The target is an ester cyclase from an unclassified Paenibacillus, possibly one domain of a larger protein. The binder, a nanobody, sits on a largely hydrophobic site formed by loops and neighbouring helices.

Target sequence: MQKEPMIGPSGYLSIIHMMRSGFSDIQWTVKELVAEGDLIAAHFVMKGTQDGEFLGFPPTSKKIEVKAMNFYRISNGQIIEEYGQPDMLGLLQQIGAIPKA

Starting nanobody: QVQLQESGGGLVQPGGSLRLSCAASGRTFSGAFYSWFRQAPGKEREFVAVAAAKFGYAFYADSVQGRFTVSRDDAKNTVYLQMNSLKPEDTAVYYCAIQDYDDKHKTDFYWGQGTQVTVSS

The two are predicted to dock like this:
């Protein structure tokens, strides 16, 4: 049974879509990539400027630099599982949506 | 001005539950996010949880993930923190915070006065 990509509405893809609308200049840079068998582990950094609304928070023109660490499982050249999330606490603090405490 | 008041704290045994409330006065919640912080005696205030006003997004500190849940009731202008499976390490004064982004002072946060939670046998 071929499964569609594991990028779906309940997880990481939904946040990435909202990030693109809130940070139109957003860029991902892969820092480390490790593969073993059918698993890939990736560490990347996302940079951008909040020029749009993000999760209801109005644009701030503030820059973000946050990291993410994801696992991917590959089958027949396709990603069939994805785990991970960007550093959302850091992102929300960097745009001033919550206190840095 | 917006004023926040936390309530629902108290003394509870380990493993017990409490539900904190944070009621806003002065106007409805206008911020896109609302958050909970806590401060134990002699320690720095630390992040506990945050929820977006939209999209059902919530994020929790690792130490409370799976035990605490944030929610809101717009009709009562109140946010909640449901705390289950409480541990002595959860003992602290709990504060809610919101940013009034519609205010020209965008970096100002409104904080409540805090409510004490004590987890002790």
């Amino acid at each position: 049974m071929q499964k569609e990509p594991m990028i779906g509405p309940s997880g990481y893809l939904s946040i990435i879509h909202m990030m693109r609308s809130g940070f139109s200049d957003i860029q991902w840079t892969v820092k480390e990539l490790v593969a073993e068998g059918d698993l890939i582990a990736a560490h990347f950094v996302m940079k951008g400027t909040q020029d749009g609304e993000f999760l209801g928070f109005p644009p701030t023109s503030k820059k973000i630099e946050v990291k993410a660490m994801n696992f991917y499982r590959i089958s027949n050249g396709q990603i069939i599982e994805e785990y991970g999330q960007p550093d959302m606490l850091g992102l929300l603090q960097q745009i001033g949506a919550i206190p840095k405490a | 001005q917006v004023q926040l008041q936390e309530s629902g704290g108290g003394l509870v045994q380990p493993g017990g539950s409490l539900r904190l409330s944070c009621a806003a006065s002065g106007r409805t919640f206008s911020g896109a996010f609302y958050s909970w912080f806590r401060q134990a005696p002699g320690k720095e205030r630390e992040f506990v949880a945050v929820a977006a006003a939209k999209f059902g997004y919530a994020f929790y500190a690792d130490s409370v993930q799976g035990r605490f849940t944030v929610s809101r009731d717009d009709a009562k202008n109140t946010v909640y923190l449901q705390m289950n499976s409480l541990k002595p390490e959860d003992t602290a004064v709990y504060y809610c915070a919101i940013q009034d982004y519609d205010d020209k002072h965008k970096t100002d946060f409104y904080w409540g006065q805090g409510t004490q939670v004590t987890v002790s046998s």

Numbering runs sequentially along each chain rather than by an antibody scheme. All structures, and all judgments of whether binding rises, falls or holds, are computed rather than measured. Each step modifies the current lead, initially the starting nanobody, and is compared with it.

## Step 1: position 57

Problem: How does valine in place of the binder's Tyr57 change affinity?

Solution: It probably lowers it greatly. In CDR2, Tyr57 rests against target Leu55 and Met88, whereas the variant has no reliable pose. Valine is hydrophobic too, but may be too short to replace the ring.

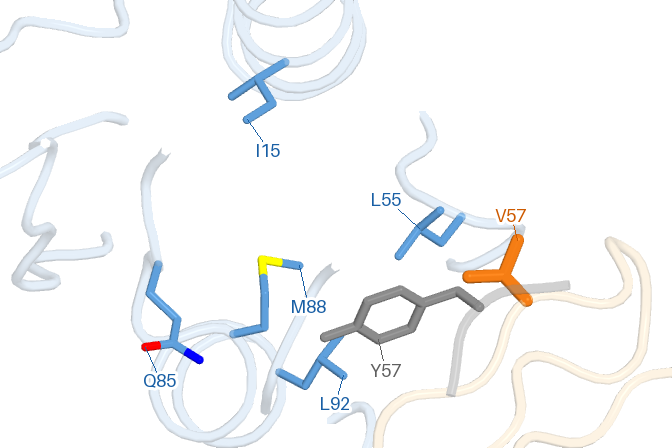
Valine in place of Tyr57 near target Leu55 and Met88, with the old side chain gray, the new one orange and target residues blue. Dashes in these pictures mark polar contacts in a single prediction; the description keeps to bonds found in a majority of the models.

## Step 2: positions 55 and 57

Problem: Estimate whether asparagine in place of Phe55, with leucine in place of Tyr57, improves, impairs or maintains binding.

Solution: It likely impairs it. Both original CDR2 rings touch target Leu55, and the variant cannot be placed with confidence. Losing aromatic cover over that leucine is a plausible cause, though the two effects cannot be separated.

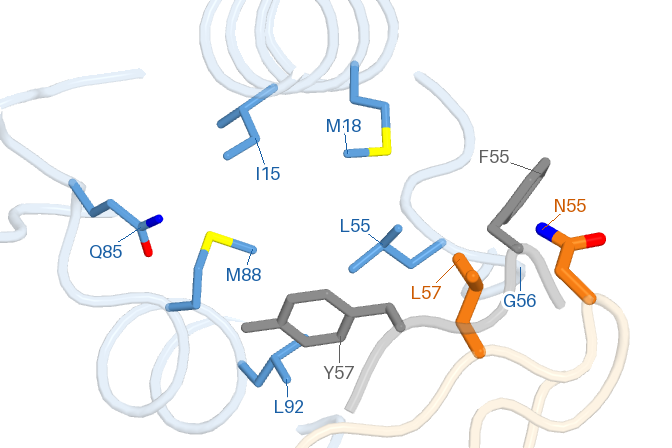
Asparagine in place of Phe55 and leucine in place of Tyr57, near target Met18, Leu55 and Met88.

## Step 3: position 34

Problem: Would methionine in place of Tyr34 make a better binder than the current lead?

Solution: Yes, by prediction, and this variant becomes the current lead. Neither side chain at this CDR1 position keeps a steady hold on the target, but the pose shifts. Binder Ala52 now meets target Leu55, while binder Ala53 forms a backbone-to-backbone hydrogen bond with Leu55 and lies against Gly56. The benefit appears indirect, perhaps because flexible methionine lets the binding loops settle differently.

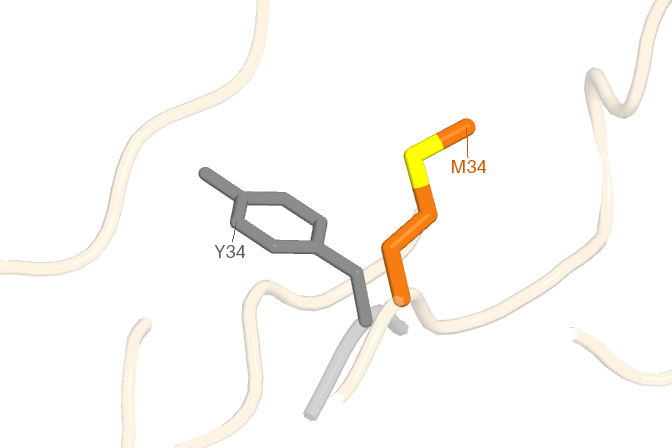
Methionine in place of Tyr34, with no target residue close enough to draw.

## Step 4: position 105

Problem: Is the variant with threonine in place of His105 predicted to be the better binder?

Solution: No, it is predicted to be comparable, so histidine stays. Neither residue at this CDR3 position engages the target steadily. A new contact elsewhere, between binder Phe55 and target Met18, brings no evident advantage.

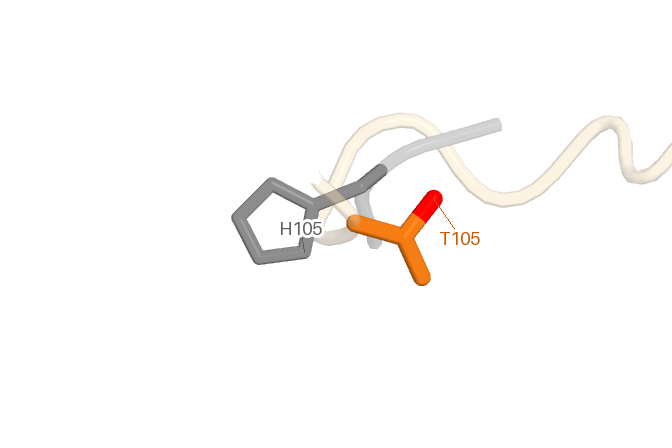
Threonine in place of His105, with no target residue within drawing range.

## Step 5: positions 33 and 59

Problem: Is glutamate in place of Phe33, with valine in place of Phe59, an improvement or a regression?

Solution: A large predicted regression. In the current lead, Phe33 of CDR1 nestles among target Leu55, Phe57, Leu92, Ala97 and Ile98, and Phe59 of CDR2 covers Leu55, Met88 and Leu92. No dependable pose emerges for the variant. Burying a charge among these nonpolar residues should be costly, and valine offers less surface than a ring, so either substitution could be responsible.

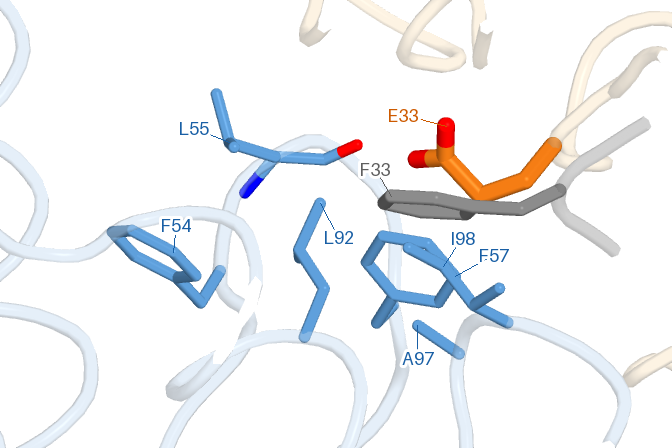
Glutamate in place of Phe33, among target Leu55, Phe57, Leu92, Ala97 and Ile98.

## Step 6: position 54

Problem: What does valine in place of Lys54 do to affinity?

Solution: It probably lowers it. This CDR2 lysine forms a salt bridge with target Glu53, hydrogen-bonds to Leu55 backbone to backbone, and touches Gly56. Valine merely leans on Leu55, and binder Ala52 and Ala53 lose their hold on the same loop. Binder Ala32 gains contact with target Gly56 and Phe57, apparently too little to make up for the lost charge pair and hydrogen bonding.

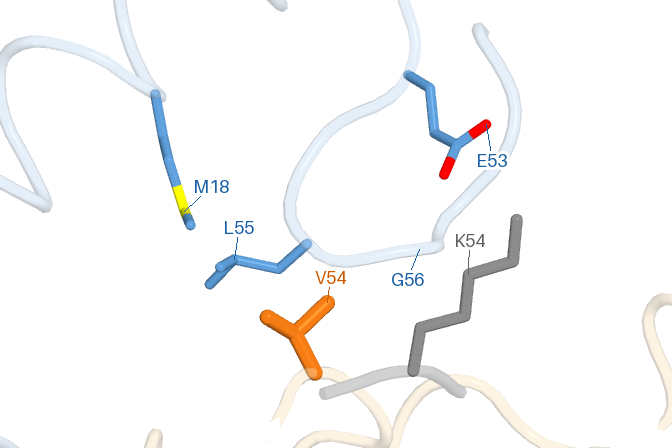
Valine in place of Lys54, beside target Glu53, Leu55 and Gly56.

## Step 7: position 109

Problem: Estimate the effect on binding of leucine in place of Phe109.

Solution: Binding is likely maintained, and the current lead stands. In CDR3, Phe109 spans target Ala97, Ile98 and Pro99, while leucine reaches only Pro99. Binder Gln99 moves from target Phe57 to Gly96, and binder Tyr101 gains contact with Phe57 and a hydrogen bond to the Thr60 backbone. These adjustments may offset the missing ring.

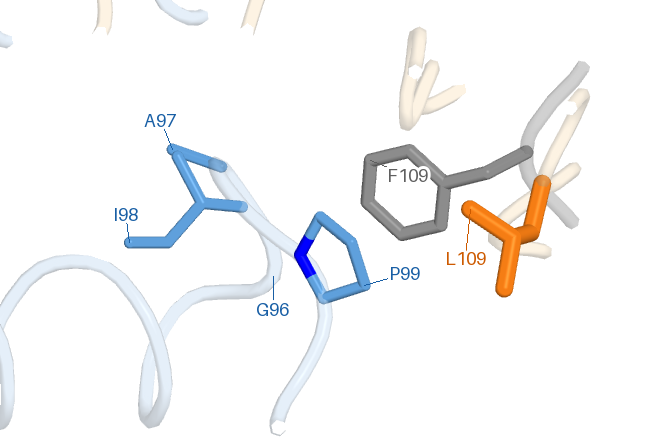
Leucine in place of Phe109, beside target Ala97, Ile98 and Pro99.

## Step 8: positions 54 and 57

Problem: Would asparagine in place of Lys54, with arginine in place of Tyr57, outdo the current lead?

Solution: No, it is predicted to bind far more poorly. Asparagine lacks the charge that pairs with target Glu53, and arginine brings a charge to where tyrosine now contacts nonpolar Met18 and Leu55. The variant's placement is uncertain. Both positions have suffered from single substitutions, so both may contribute.

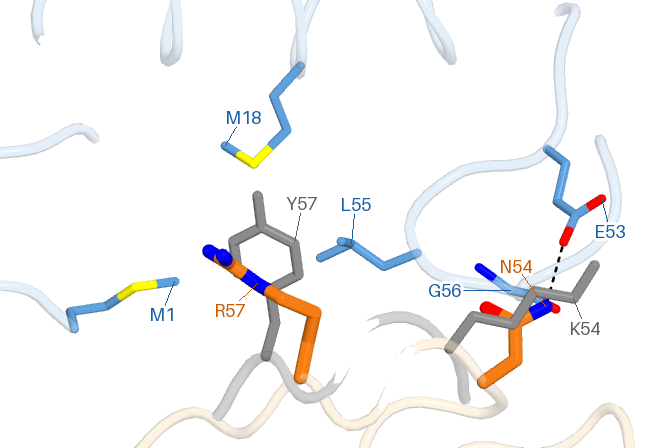
Asparagine in place of Lys54 and arginine in place of Tyr57, near target Met18, Glu53 and Leu55.

## Step 9: position 31

Problem: Is proline in place of Gly31 predicted to give a better binder?

Solution: No, a comparable one, and glycine stays. This CDR1 glycine only grazes target Gly56, Phe57 and Pro58, and proline makes no lasting contact. Binder Ala53 and Lys54 lose their backbone hydrogen bonds to target Leu55, and Ala53 leaves Gly56. New packing, of binder Ala32 against Gly56 and Phe57 and of Lys54 against Leu55, may compensate.

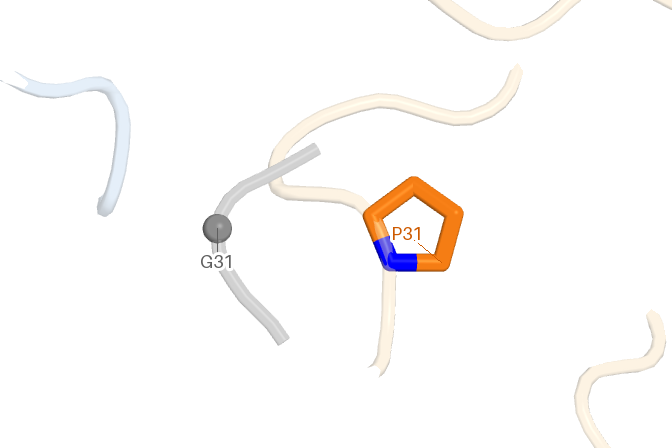
Proline in place of Gly31, with the old binder laid onto the new pose and no target residue near enough to draw.

## Step 10: position 99

Problem: Is threonine in place of the binder's Gln99 a gain or a setback for binding?

Solution: Neither; it is predicted to be on par and is not kept. Glutamine in CDR3 touches target Phe57. Threonine preserves that contact, reaches Ala97 and hydrogen-bonds to its backbone. Binder Tyr101 gains target Phe57 and Thr60, while binder Phe109 loses Ala97. A shorter side chain evidently fits, but added contacts do not guarantee a predicted gain.

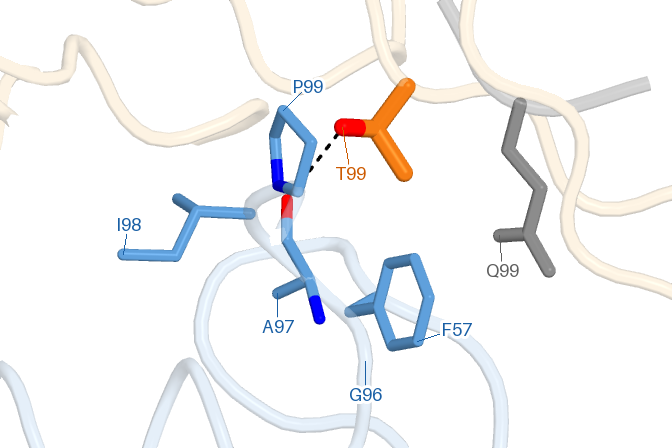
Threonine in place of Gln99, near target Phe57 and Ala97.

## Step 11: positions 31 and 109

Problem: How does leucine in place of Gly31, with methionine in place of Phe109, change affinity?

Solution: It probably lowers it sharply. Gly31 skims target Gly56 to Pro58 and Phe109 covers Ala97 to Pro99, but the variant finds no trustworthy pose. Each position has tolerated a different substitution, so the contacts leave this drop unexplained.

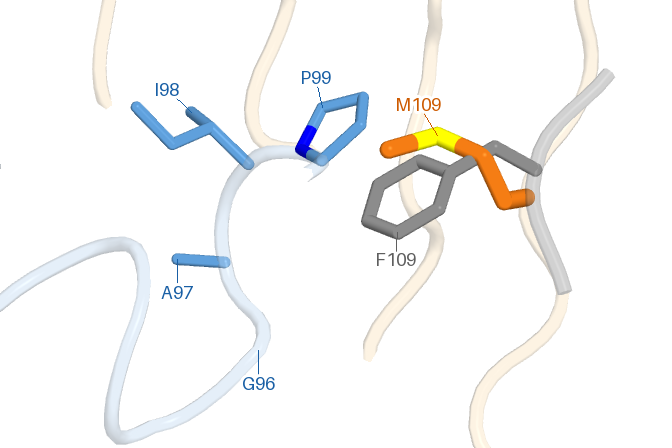
Methionine in place of Phe109 near target Ala97, Ile98 and Pro99, with the variant laid onto the earlier design's pose.

## Step 12: positions 99 and 109

Problem: Estimate whether valine in place of Gln99, with proline in place of Phe109, improves, impairs or maintains binding.

Solution: It likely improves it, and both substitutions enter the current lead. Where glutamine touches only target Phe57, valine also reaches Ala97 and Pro99. Proline keeps just the Pro99 contact of the old ring. Binder Phe37, in the framework, gains target Ile98, and binder Tyr101 gains Phe57 and Thr60. Compact nonpolar residues may fit this hydrophobic surface more closely, but neither substitution is tested alone, so the credit belongs to the pair.

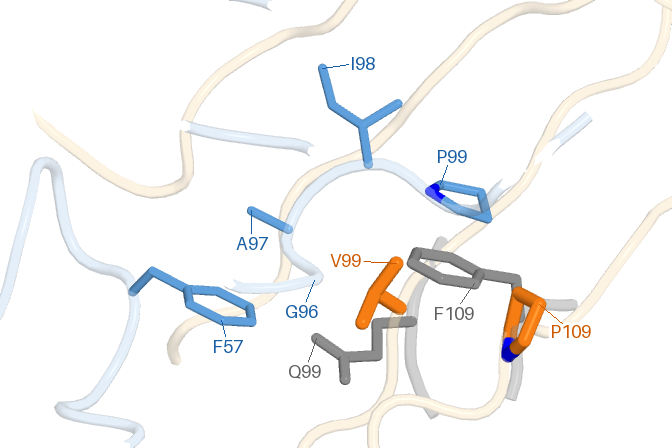
Valine in place of Gln99 and proline in place of Phe109, near target Phe57, Ala97 and Pro99.

## Step 13: position 101

Problem: Would proline in place of Tyr101 make a better binder than the current lead?

Solution: No, a far poorer one is predicted. This CDR3 tyrosine lies across target Phe57, Pro58 and Thr60, and proline holds none of them. The pose shifts: binder Phe33 trades target Leu55 and Leu92 for Pro58 and Gly96, Val50 picks up Phe57, and Ala52 leaves Leu55. The missing ring, proline's constraint on the backbone, or both may be to blame.

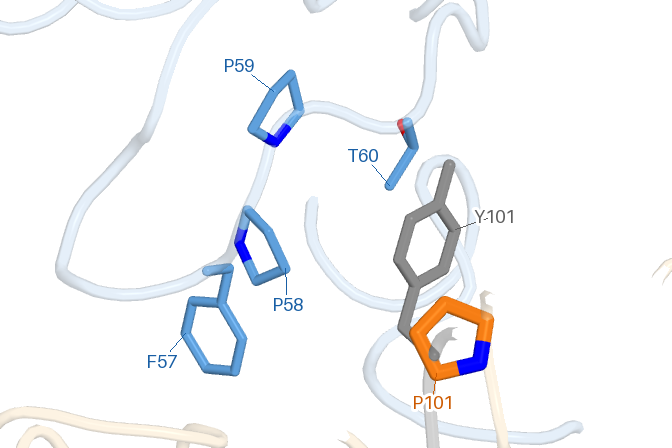
Proline in place of Tyr101, beside target Phe57, Pro58 and Thr60.

## Step 14: positions 105 and 107

Problem: Is threonine in place of His105, with isoleucine in place of Thr107, predicted to bind better?

Solution: No, about equally, so neither is kept. Position 105 again makes no steady contact. Thr107, also in CDR3, only brushes target Phe57, Lys62, Ile95 and Gly96, and isoleucine settles against none of them here. Both positions seem peripheral.

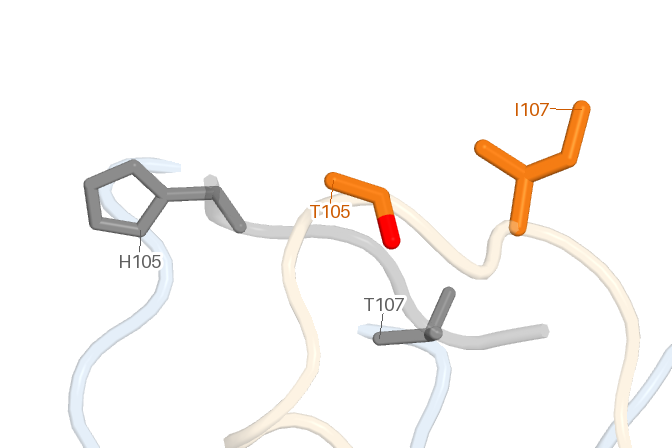
Threonine in place of His105 and isoleucine in place of Thr107, with the old binder laid onto the new pose and no target residue close enough to draw.

## Step 15: position 107

Problem: On its own, is isoleucine in place of Thr107 an improvement or a regression?

Solution: Neither; predicted binding is on par, and threonine stays. Isoleucine now rests on target Phe57, which threonine only grazes. Binder Phe33, Val99 and Tyr101 already contact that ring, so further cover may add little.

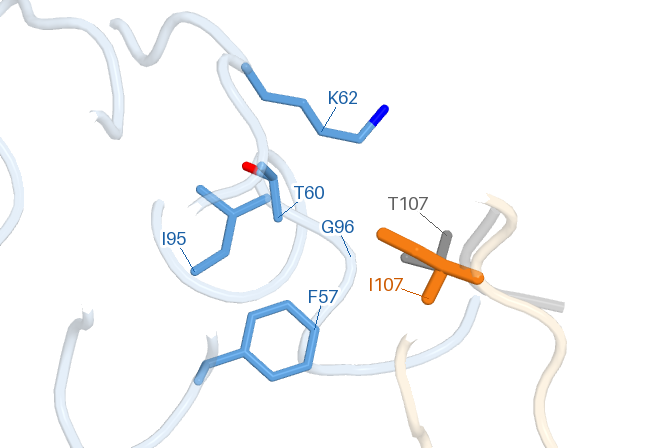
Isoleucine in place of Thr107, near target Phe57, Lys62 and Ile95.

## Step 16: position 54

Problem: How does leucine in place of Lys54 change affinity?

Solution: It probably lowers it, so lysine stays. Like valine, leucine touches target Leu55 but gives up the Glu53 salt bridge, the backbone hydrogen bond and the Gly56 contact. Binder Ala52 and Phe55 also come away from Leu55. Since step 9 loses the backbone bonding with no clear penalty, the charge pair may be the more important loss.

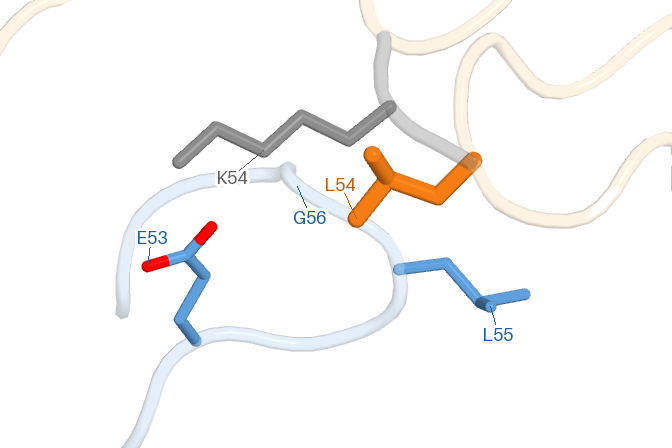
Leucine in place of Lys54, beside target Glu53, Leu55 and Gly56.

## What the target wants

The best design comes from step 12, with methionine in place of Tyr34, valine in place of Gln99 and proline in place of Phe109. It is predicted to bind far better than the starting nanobody, with moderate confidence in the modelled interface.

Final nanobody: QVQLQESGGGLVQPGGSLRLSCAASGRTFSGAFMSWFRQAPGKEREFVAVAAAKFGYAFYADSVQGRFTVSRDDAKNTVYLQMNSLKPEDTAVYYCAIVDYDDKHKTDPYWGQGTQVTVSS

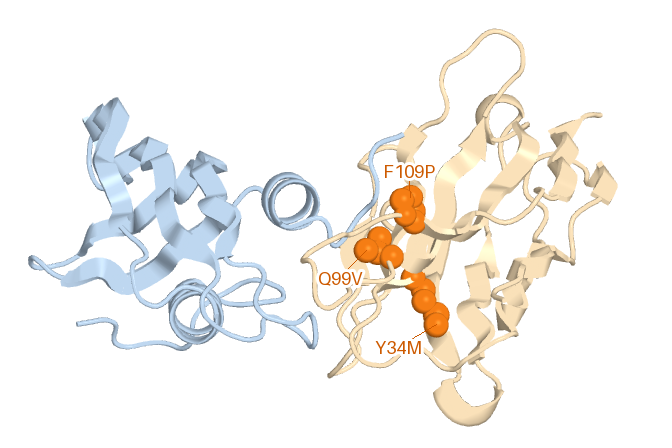
The final complex, with the target pale blue, the binder pale orange and side chains that differ from the start shown as orange spheres.

The predictions favor aromatic cover over the target's hydrophobic loop and nearby helices. Binder Phe33, Phe55, Tyr57 and Phe59 surround target Leu55, and binder Tyr101 lies over Phe57 and Pro58. The evidence is most direct for Tyr57 and Tyr101, since the others change only in pairs. At the loop's edge, the predictions favor lysine at binder position 54, paired with target Glu53.

They also favor compact, nonpolar Val99 and Pro109 together against target Pro99, and Met34, which seems to act through the pose. Framework Phe37, Phe47 and Trp111 help cover target Ile98 and Pro99 but are untested. Positions 105 and 107 appear tolerant, with no gain from the substitutions tried.

The changes to avoid, by these predictions, are removing the rings at binder positions 57 and 101, replacing Lys54 with an uncharged residue, and pairing Leu31 with Met109. Charges on the hydrophobic face at positions 33 and 57 also look unfavorable, although each is seen only alongside another substitution.